A binder for this site on the YkgJ family cysteine cluster protein has to deal with mixed chemistry. Hydrophobic side chains, spread over helices, strands and a loop, lie among charged ones, mostly lysines, and the problem is to cover the former while leaving the latter paired or solvated.

The target sequence is: MIFDKNFSYAFDENACEKCGGKCCTGESGNIFASKEELEVLRKHLNLESKEFAEKYLRKVGFKMSFKEVECEDGFACIFFDTQKRNCSIYDFRPKQCRTFPFWEYFKTHQKELEKECIGICYLS

The starting design is a helical minibinder of 66 residues: GLEEMYYYYLSEFIYEMRAKGLMSESEAREVFNKYWNEMVRIAKGSDELLKEQFEDLLDFAEFMYN

Here is the predicted structure of the unmutated complex.
Amino acid sequence: MIFDKNFSYAFDENACEKCGGKCCTGESGNIFASKEELEVLRKHLNLESKEFAEKYLRKVGFKMSFKEVECEDGFACIFFDTQKRNCSIYDFRPKQCRTFPFWEYFKTHQKELEKECIGICYLS
Amino acid sequence: GLEEMYYYYLSEFIYEMRAKGLMSESEAREVFNKYWNEMVRIAKGSDELLKEQFEDLLDFAEFMYN
């Protein structure tokens, strides 16, 4: 169970085993990573920068987002493992993914959060 | 003007790419010229946005050309 003092809910990280990847699938979107985060991931995957970018990244302006693939659920992050239905790079996720579900947006959009995450536990 | 900003950011880009050992001066000129018009379009006449696009270009180039 993960807590954040600025939020009225907690996150049961063990729920991800049952979730099936709701945060990594659905509507098309961008997952941005910093150059430092990308370098760590690139080294983990043992790829050269050009090969890594061509395989996994797309340019959005001058920022780099992870690519997506089409799936039955709409779109999935390219690092979503469709067989295990989890993130294949879980320990190397960029900040955007690591801080989920503790985003300021969800403080006022909890119904959307419930659609994206089954591990939410409201605190009284 | 825009011409003055071009030469300012071009010189900064060449300096940074050479300092990091990523490109020769001629390679850096070629890369900067490839992306300059995109930077300007995204900035929409804002000097602050142009600076932000330049910083993003530096990060992009550092990752892509190292």

All structures and binding effects here are computed, and would need confirming by experiment.

In the starting model, target Phe62 projects from its loop into a cradle formed by binder Tyr35, Glu38, Met39 and Ile42 of helix 2 and Asp56 and Leu57 of helix 3. Further along helix 3, binder Phe60 lies against the target's strands and binder Phe63 reaches its helices, while acidic side chains pair with target Lys35, Lys59 and Lys63. Each candidate is made from, and compared with, the best design so far, which I call the parent.

With p.Phe63His in place, the binder appears in the prediction to underperform the parent. Binder Phe63 rests against target Leu38, Phe52 and Leu57 and makes a backbone hydrogen bond to target Ser49. The histidine variant cannot be placed reliably, but a smaller, more polar ring is plausibly a poorer partner for that hydrophobic patch. Phenylalanine stays.

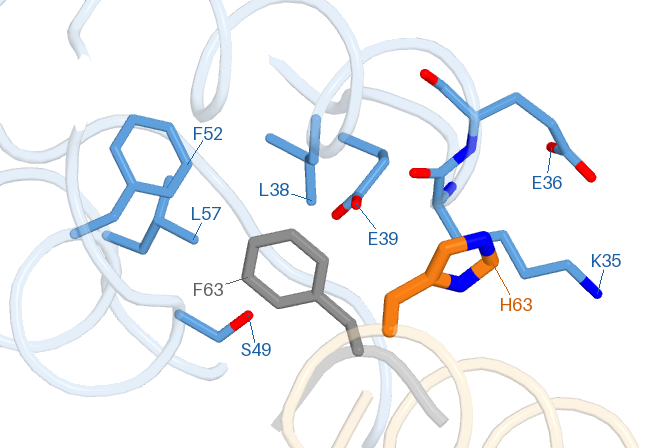
The p.Phe63His variant is laid onto the parent's pose, with the old side chain gray, the new one orange, and target residues including Leu38, Phe52 and Leu57 blue. In every panel, a dashed line is a polar contact in that particular model; some don't hold up in repeat predictions, and the text doesn't count them.

With p.Phe60Tyr, the predicted affinity for the target rises. The ring lies on target Lys59 and Met64 as before, and binder Phe63 picks up a contact with target Arg42. Tyrosine preserves the aromatic face and adds a hydroxyl that may suit the polar surroundings of a lysine, although no new hydrogen bond is seen. This candidate becomes the parent.

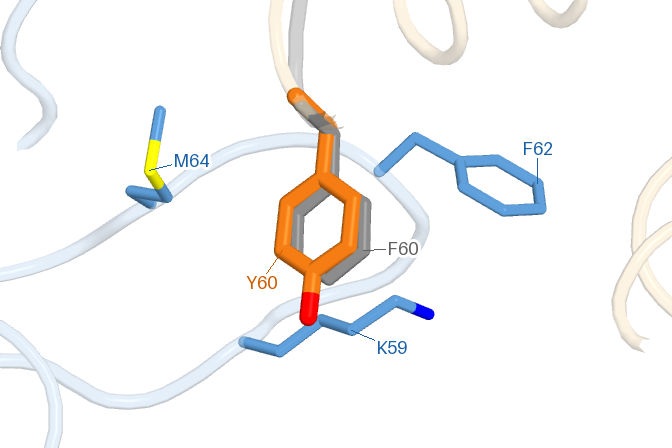
The p.Phe60Tyr substitution is shown with target Lys59, Phe62 and Met64.

The pair p.Gln53Leu/p.Asp59Glu is computed to be strongly unfavorable for binding. In the parent's helix 3, Gln53 only grazes target Phe62, whereas Asp59 packs against target Lys35 and forms a salt bridge with it. Glutamate keeps the charge but may carry it too far out. With no dependable model of the complex, I cannot assign the loss to either substitution, and both are dropped.

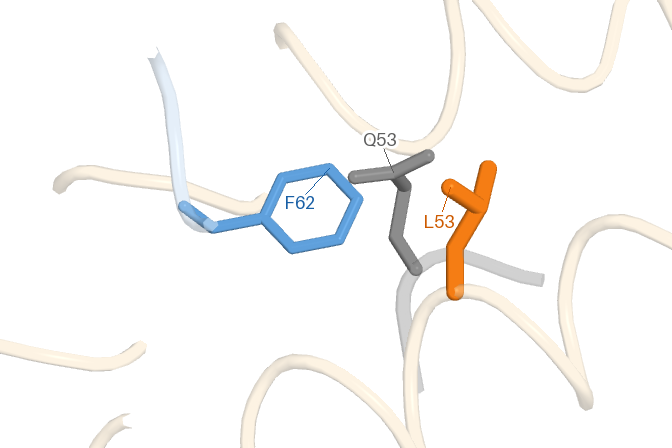
The p.Gln53Leu substitution is shown beside target Phe62.

All told, the p.Phe63Glu variant is predicted to bind far more weakly. In the current parent, Phe63 sits among target Leu38, Arg42, Phe52 and Met64. The variant's position is uncertain, but burying a carboxylate there would probably cost more than pairing with the arginine could repay.

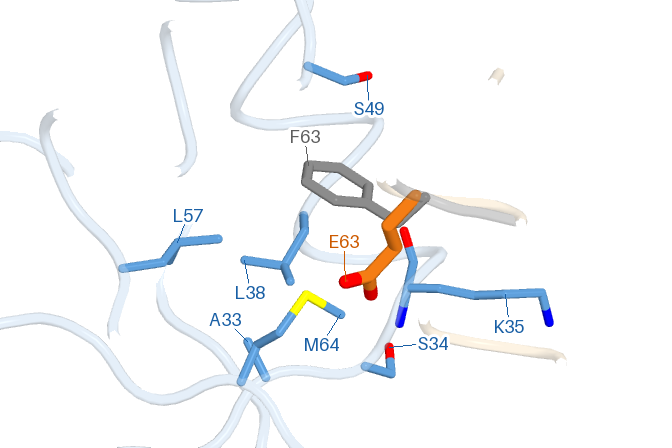
The p.Phe63Glu variant is overlaid on the parent's pose near target Lys35, Leu38, Leu57 and Met64.

Together, p.Ile42Leu/p.Leu50Met are expected to improve binding. Binder Leu42 keeps the contact with target Phe62 and also reaches target Gly61. Binder Tyr60 now touches target Phe62 too, though binder Asp56 loses its salt bridge to target Lys63. Position 50, in binder helix 3, has no persistent target contact before or after. Moving the branch point at position 42 may let it fit the loop more closely, but neither substitution is tested alone. Both pass into the new parent.

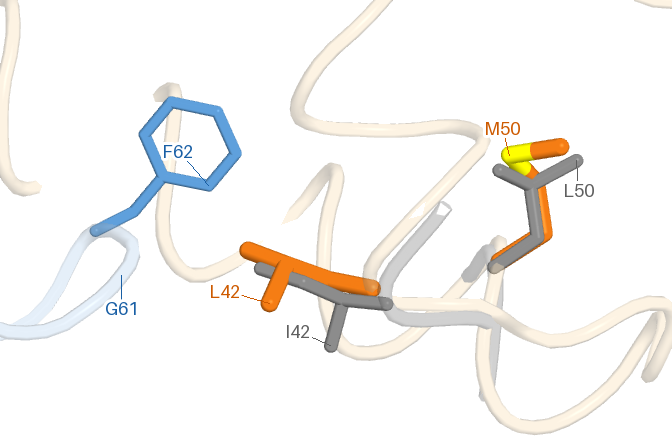
The p.Ile42Leu/p.Leu50Met substitutions are shown with target Gly61 and Phe62.

For p.Glu38Asn/p.Leu42Phe, the predicted call is a large reduction in binding. The parent's Glu38 pairs with target Lys59 and flanks target Phe62, while its Leu42 covers the loop. No trustworthy arrangement emerges for the variant. Asparagine gives up the charge and phenylalanine may crowd the loop, so either could be responsible.

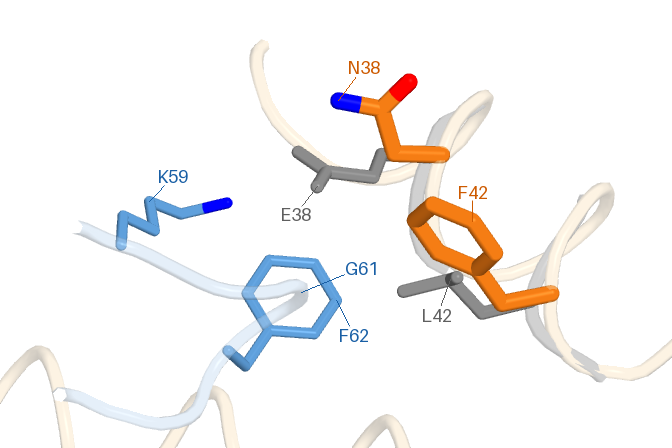
The p.Glu38Asn/p.Leu42Phe variant is laid onto the parent's pose beside target Lys59, Gly61 and Phe62.

With p.Asp59Gly/p.Phe63Leu in place, the modelled binder falls far short of the parent. Binder Gly59 loses hold of target Lys35, although binder Glu62 gains a salt bridge to that lysine. Binder Leu63 retains only target Met64, giving up target Leu38, Arg42 and Phe52 and the hydrogen bond to Ser49. Leucine seems too small for the patch, and glycine may also loosen the helix, but their shares cannot be separated.

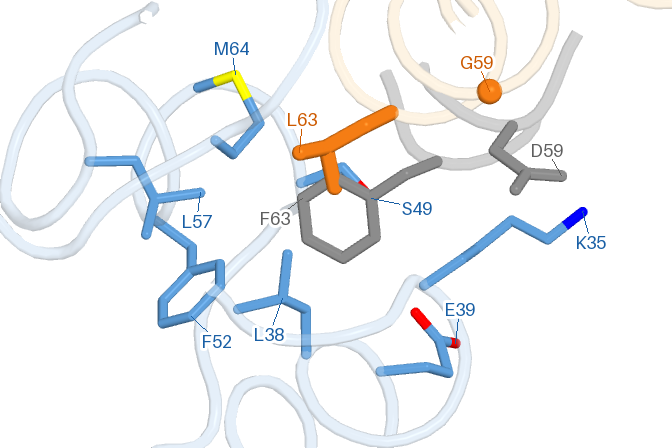
The p.Asp59Gly/p.Phe63Leu substitutions are shown with target residues including Lys35, Leu38, Phe52 and Met64.

With p.Met64Leu, the computed affinity stays about where it was. Binder Met64, near the end of helix 3, leans on target Lys50 and Ala53, whereas leucine only brushes these and target Ser49. Elsewhere, the salt bridge from binder Asp56 to target Lys63 returns. Lighter packing here seems tolerable, or is perhaps offset, and the parent keeps methionine.

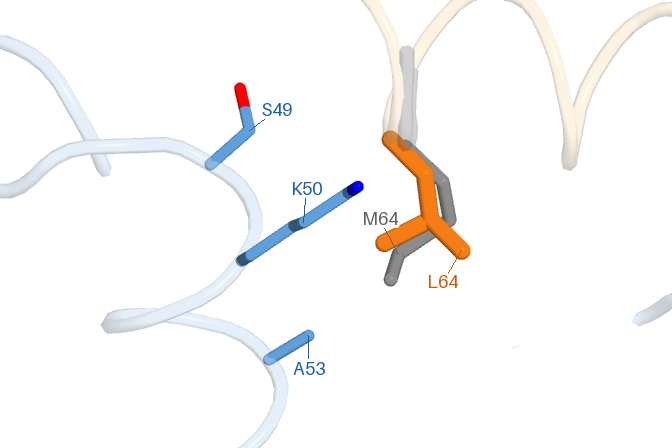
The p.Met64Leu substitution is shown with target Ser49, Lys50 and Ala53.

The p.Phe63Trp substitution is predicted to be highly unfavorable for binding. The indole spreads over target Lys35, Leu38, Glu39, Arg42, Phe52 and Leu57, but the contact with target Met64 and the backbone hydrogen bond to target Ser49 disappear. Binder Asp59 and Glu62 stop packing against target Lys35, even as binder Asp56 and Glu62 gain salt bridges. I suspect the larger ring disturbs how helix 3 sits, so that touching more residues does not mean fitting better.

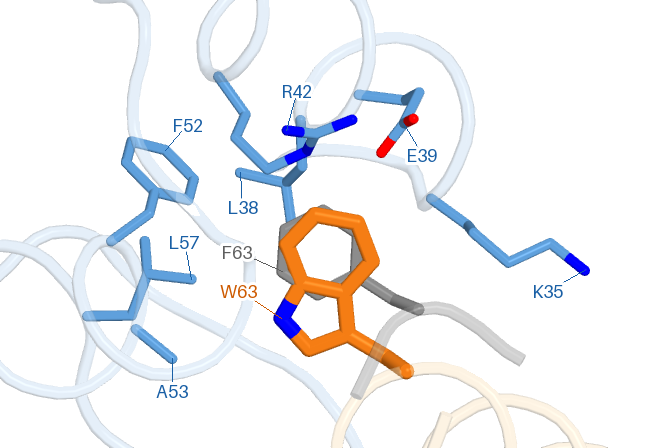
The p.Phe63Trp substitution is shown among target Lys35, Leu38, Glu39, Arg42, Phe52 and Leu57.

Overall, the p.Lys44Gly variant is modelled to bind much as the parent does. Position 44 lies in the binder loop between helices 2 and 3, and neither residue engages the target consistently, which probably explains why removing a whole side chain matters so little. Lysine is retained.

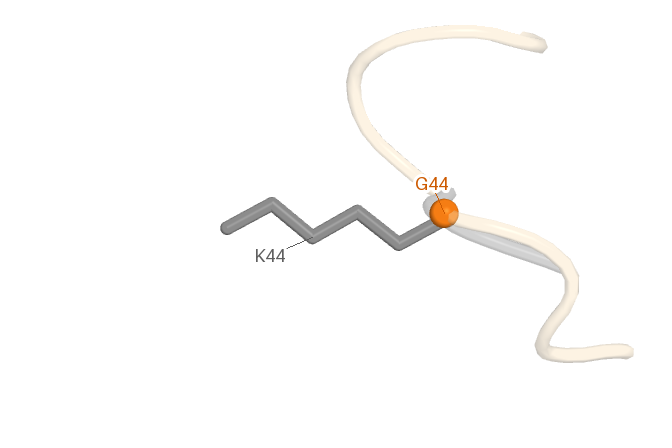
The p.Lys44Gly substitution is shown with no target residue close enough to draw.

The p.Tyr60Met substitution is expected to weaken binding greatly. Binder Tyr60 spans target Lys59, Phe62 and Met64, and the variant yields no reliable complex to compare. Since phenylalanine also packs at this position, my reading is that the surface favors a flat, rigid ring over a flexible hydrophobic chain.

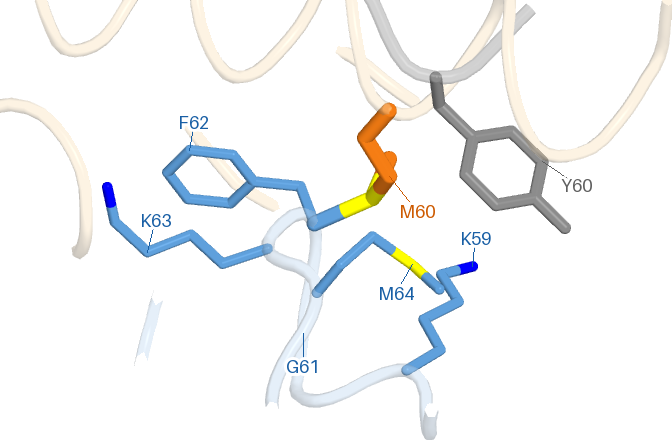
The p.Tyr60Met substitution is shown with target residues including Lys59, Phe62 and Met64.

For p.Phe63Tyr, the prediction is reduced binding. Binder Tyr63 still meets target Leu38 and Phe52, but exchanges target Arg42 and Met64 for Leu57 and loses the backbone hydrogen bond to target Ser49. A salt bridge gained between binder Glu62 and target Lys35 evidently does not compensate. The added hydroxyl that suits binder position 60 seems hard to accommodate here without shifting the ring.

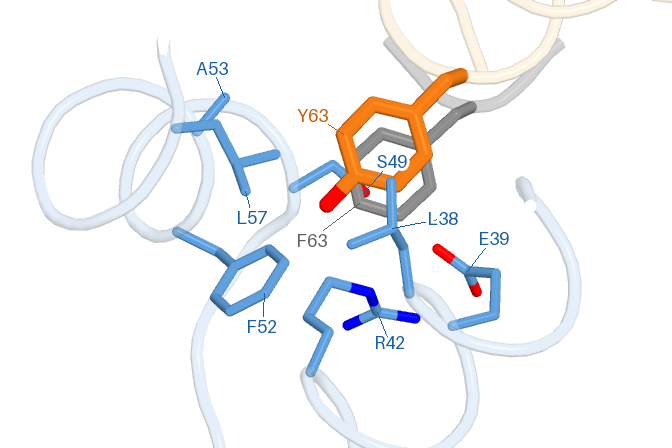
The p.Phe63Tyr substitution is shown with target Leu38, Arg42, Ser49, Phe52 and Leu57.

With p.Leu42Lys in place, the binder is predicted to underperform the parent by a wide margin. Binder Leu42 covers target Gly61 and Phe62, and where the lysine would settle is unclear. The likely difficulty is a charge in the cradle for the target's aromatic ring, perhaps made worse by the target lysines flanking that loop.

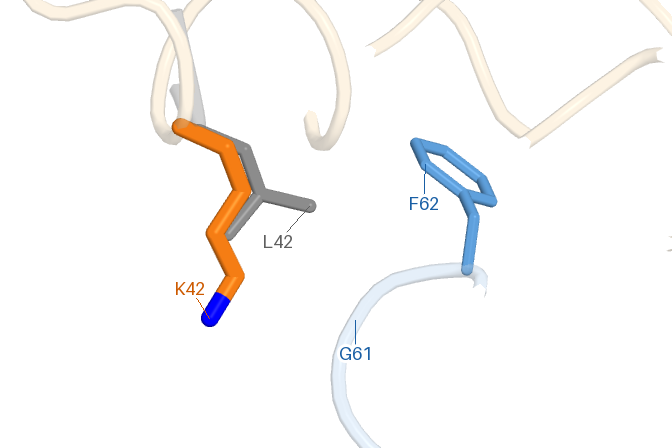
The p.Leu42Lys substitution is shown beside target Gly61 and Phe62.

With p.Glu38Val/p.Tyr65Gln, the predicted affinity falls steeply. Valine cannot replace the salt bridge from binder Glu38 to target Lys59, and it is a poorer helix former. Binder Tyr65 makes only glancing contact with target Lys50, so position 38 is the likelier cause, but the substitutions come together and the variant's contacts are unresolved.

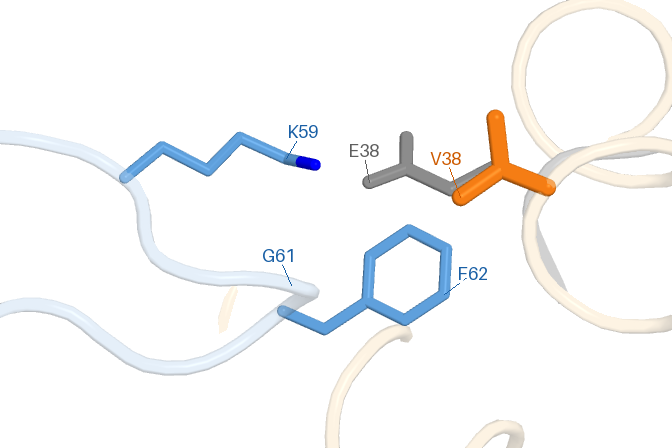
The p.Glu38Val substitution is overlaid on the parent's pose near target Lys59, Gly61 and Phe62.

The p.Met64Trp substitution is, by computation, very unfavorable for binding. Binder Met64 lies against Lys50 and Ala53 on a target helix. The variant finds no convincing placement, but given that leucine is tolerated, the simplest inference is that a bulky, rigid indole lacks room.

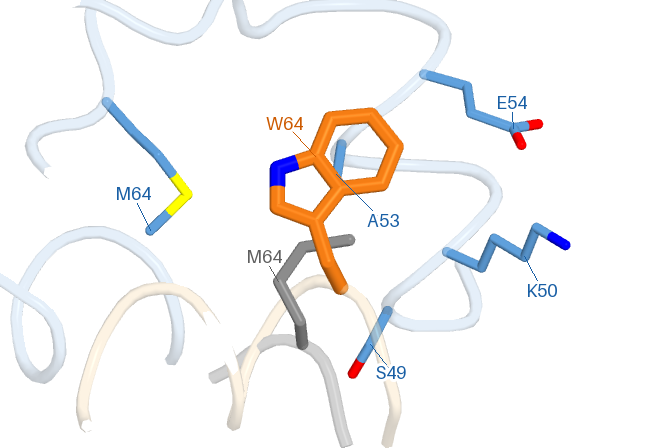
The p.Met64Trp substitution is shown with target residues including Ser49, Lys50 and Ala53.

All told, the p.Asn66Gln variant is predicted to bind the target more strongly. At the binder's C terminus, asparagine scarcely reaches target Glu39 and Ser49, whereas glutamine hydrogen bonds to both. Binder Phe63 also gains packing against target Ser49. One extra methylene apparently brings the same amide within range of its partners, and this candidate becomes the parent.

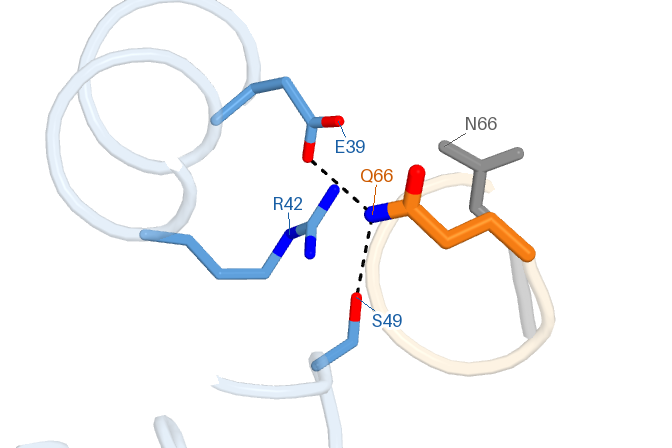
The p.Asn66Gln substitution is shown with target Glu39, Arg42 and Ser49.

The combination p.Tyr60Ala/p.Glu62Met is expected to weaken binding severely. Alanine removes the binder ring that lies across target Lys59, Phe62 and Met64, and methionine removes a negative charge beside target Lys35. There is no reliable geometry for the variant. The result agrees with a need for an aromatic at binder position 60, though the second substitution may contribute.

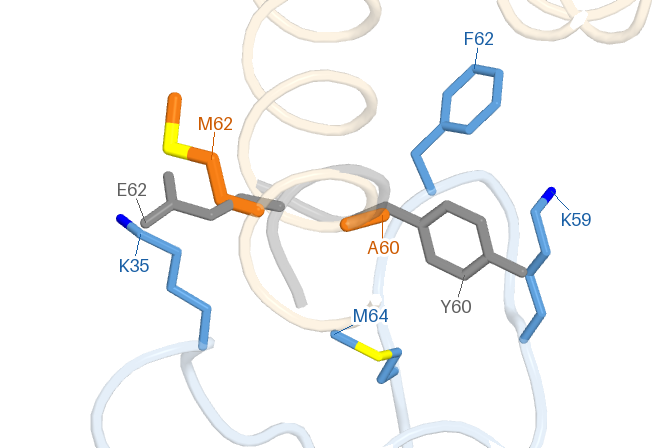
The p.Tyr60Ala/p.Glu62Met variant is laid onto the parent's pose with target Lys35, Lys59, Phe62 and Met64.

For p.Tyr35Ile/p.Glu38Ser, the computed verdict is much reduced binding. Both original helix 2 residues help enclose target Phe62, and binder Glu38 also pairs with target Lys59. The variant cannot be positioned with confidence, but the smaller side chains would presumably open the cradle as well as forfeit the salt bridge.

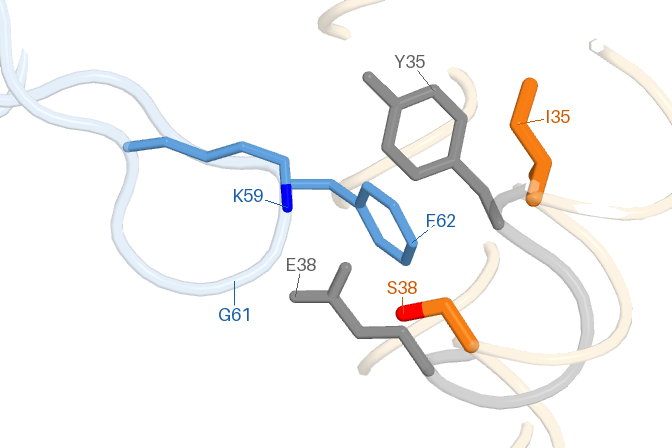
The p.Tyr35Ile/p.Glu38Ser variant is overlaid on the parent's pose beside target Lys59, Gly61 and Phe62.

With p.Asp56Phe in place, predicted binding is far below the parent's. In this parent, Asp56 touches target Phe62 and Lys63 and forms a salt bridge with the lysine. The new contacts are uncertain, but phenylalanine cannot make that charge pair and probably crowds a target ring that is already well surrounded. Aspartate stays.

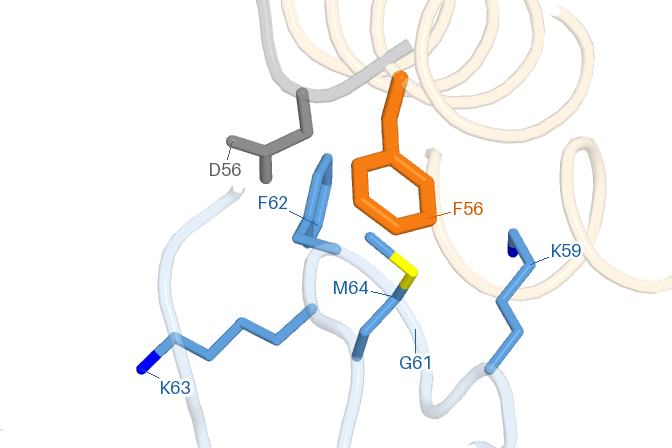
The p.Asp56Phe substitution is shown with target residues including Phe62 and Lys63.

The best design of the series carries p.Ile42Leu/p.Leu50Met/p.Phe60Tyr/p.Asn66Gln. It ranks far above the start in predicted binding, and its interface is modelled with moderate confidence.

Its sequence is: GLEEMYYYYLSEFIYEMRAKGLMSESEAREVFNKYWNEMVRLAKGSDELMKEQFEDLLDYAEFMYQ

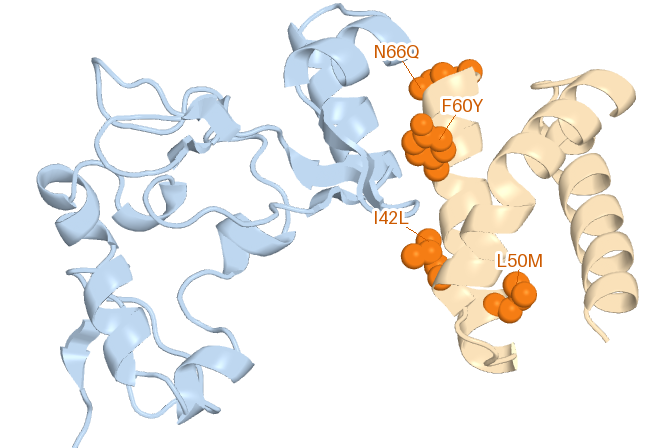
The whole final complex is shown with the target pale blue, the binder pale orange, and the side chains that differ from the start as orange spheres.

The predictions favor a binder that encloses target Phe62 and sets aromatic rings on the neighboring surface. The enclosure comes from binder Tyr35, Glu38, Met39, Leu42, Asp56 and Leu57, with an aliphatic side chain at position 42; positions 39 and 57 are untested. Binder position 60 does best with an aromatic, tyrosine ahead of phenylalanine. Binder position 63 favors phenylalanine against target Leu38 and Phe52, with histidine and tyrosine worse and glutamate and tryptophan far worse.

Around that core, the models favor keeping binder Glu38, Asp56 and Asp59 opposite target Lys59, Lys63 and Lys35 respectively, although the evidence for positions 38 and 59 comes only from paired substitutions. They also favor a medium-sized hydrophobic residue, methionine or leucine, at binder position 64, and the reach of glutamine at position 66 toward target Glu39 and Ser49. What they disfavor in the binder is charge at positions 42 or 63, loss of the ring at 60, and a bulky aromatic at 56 or 64.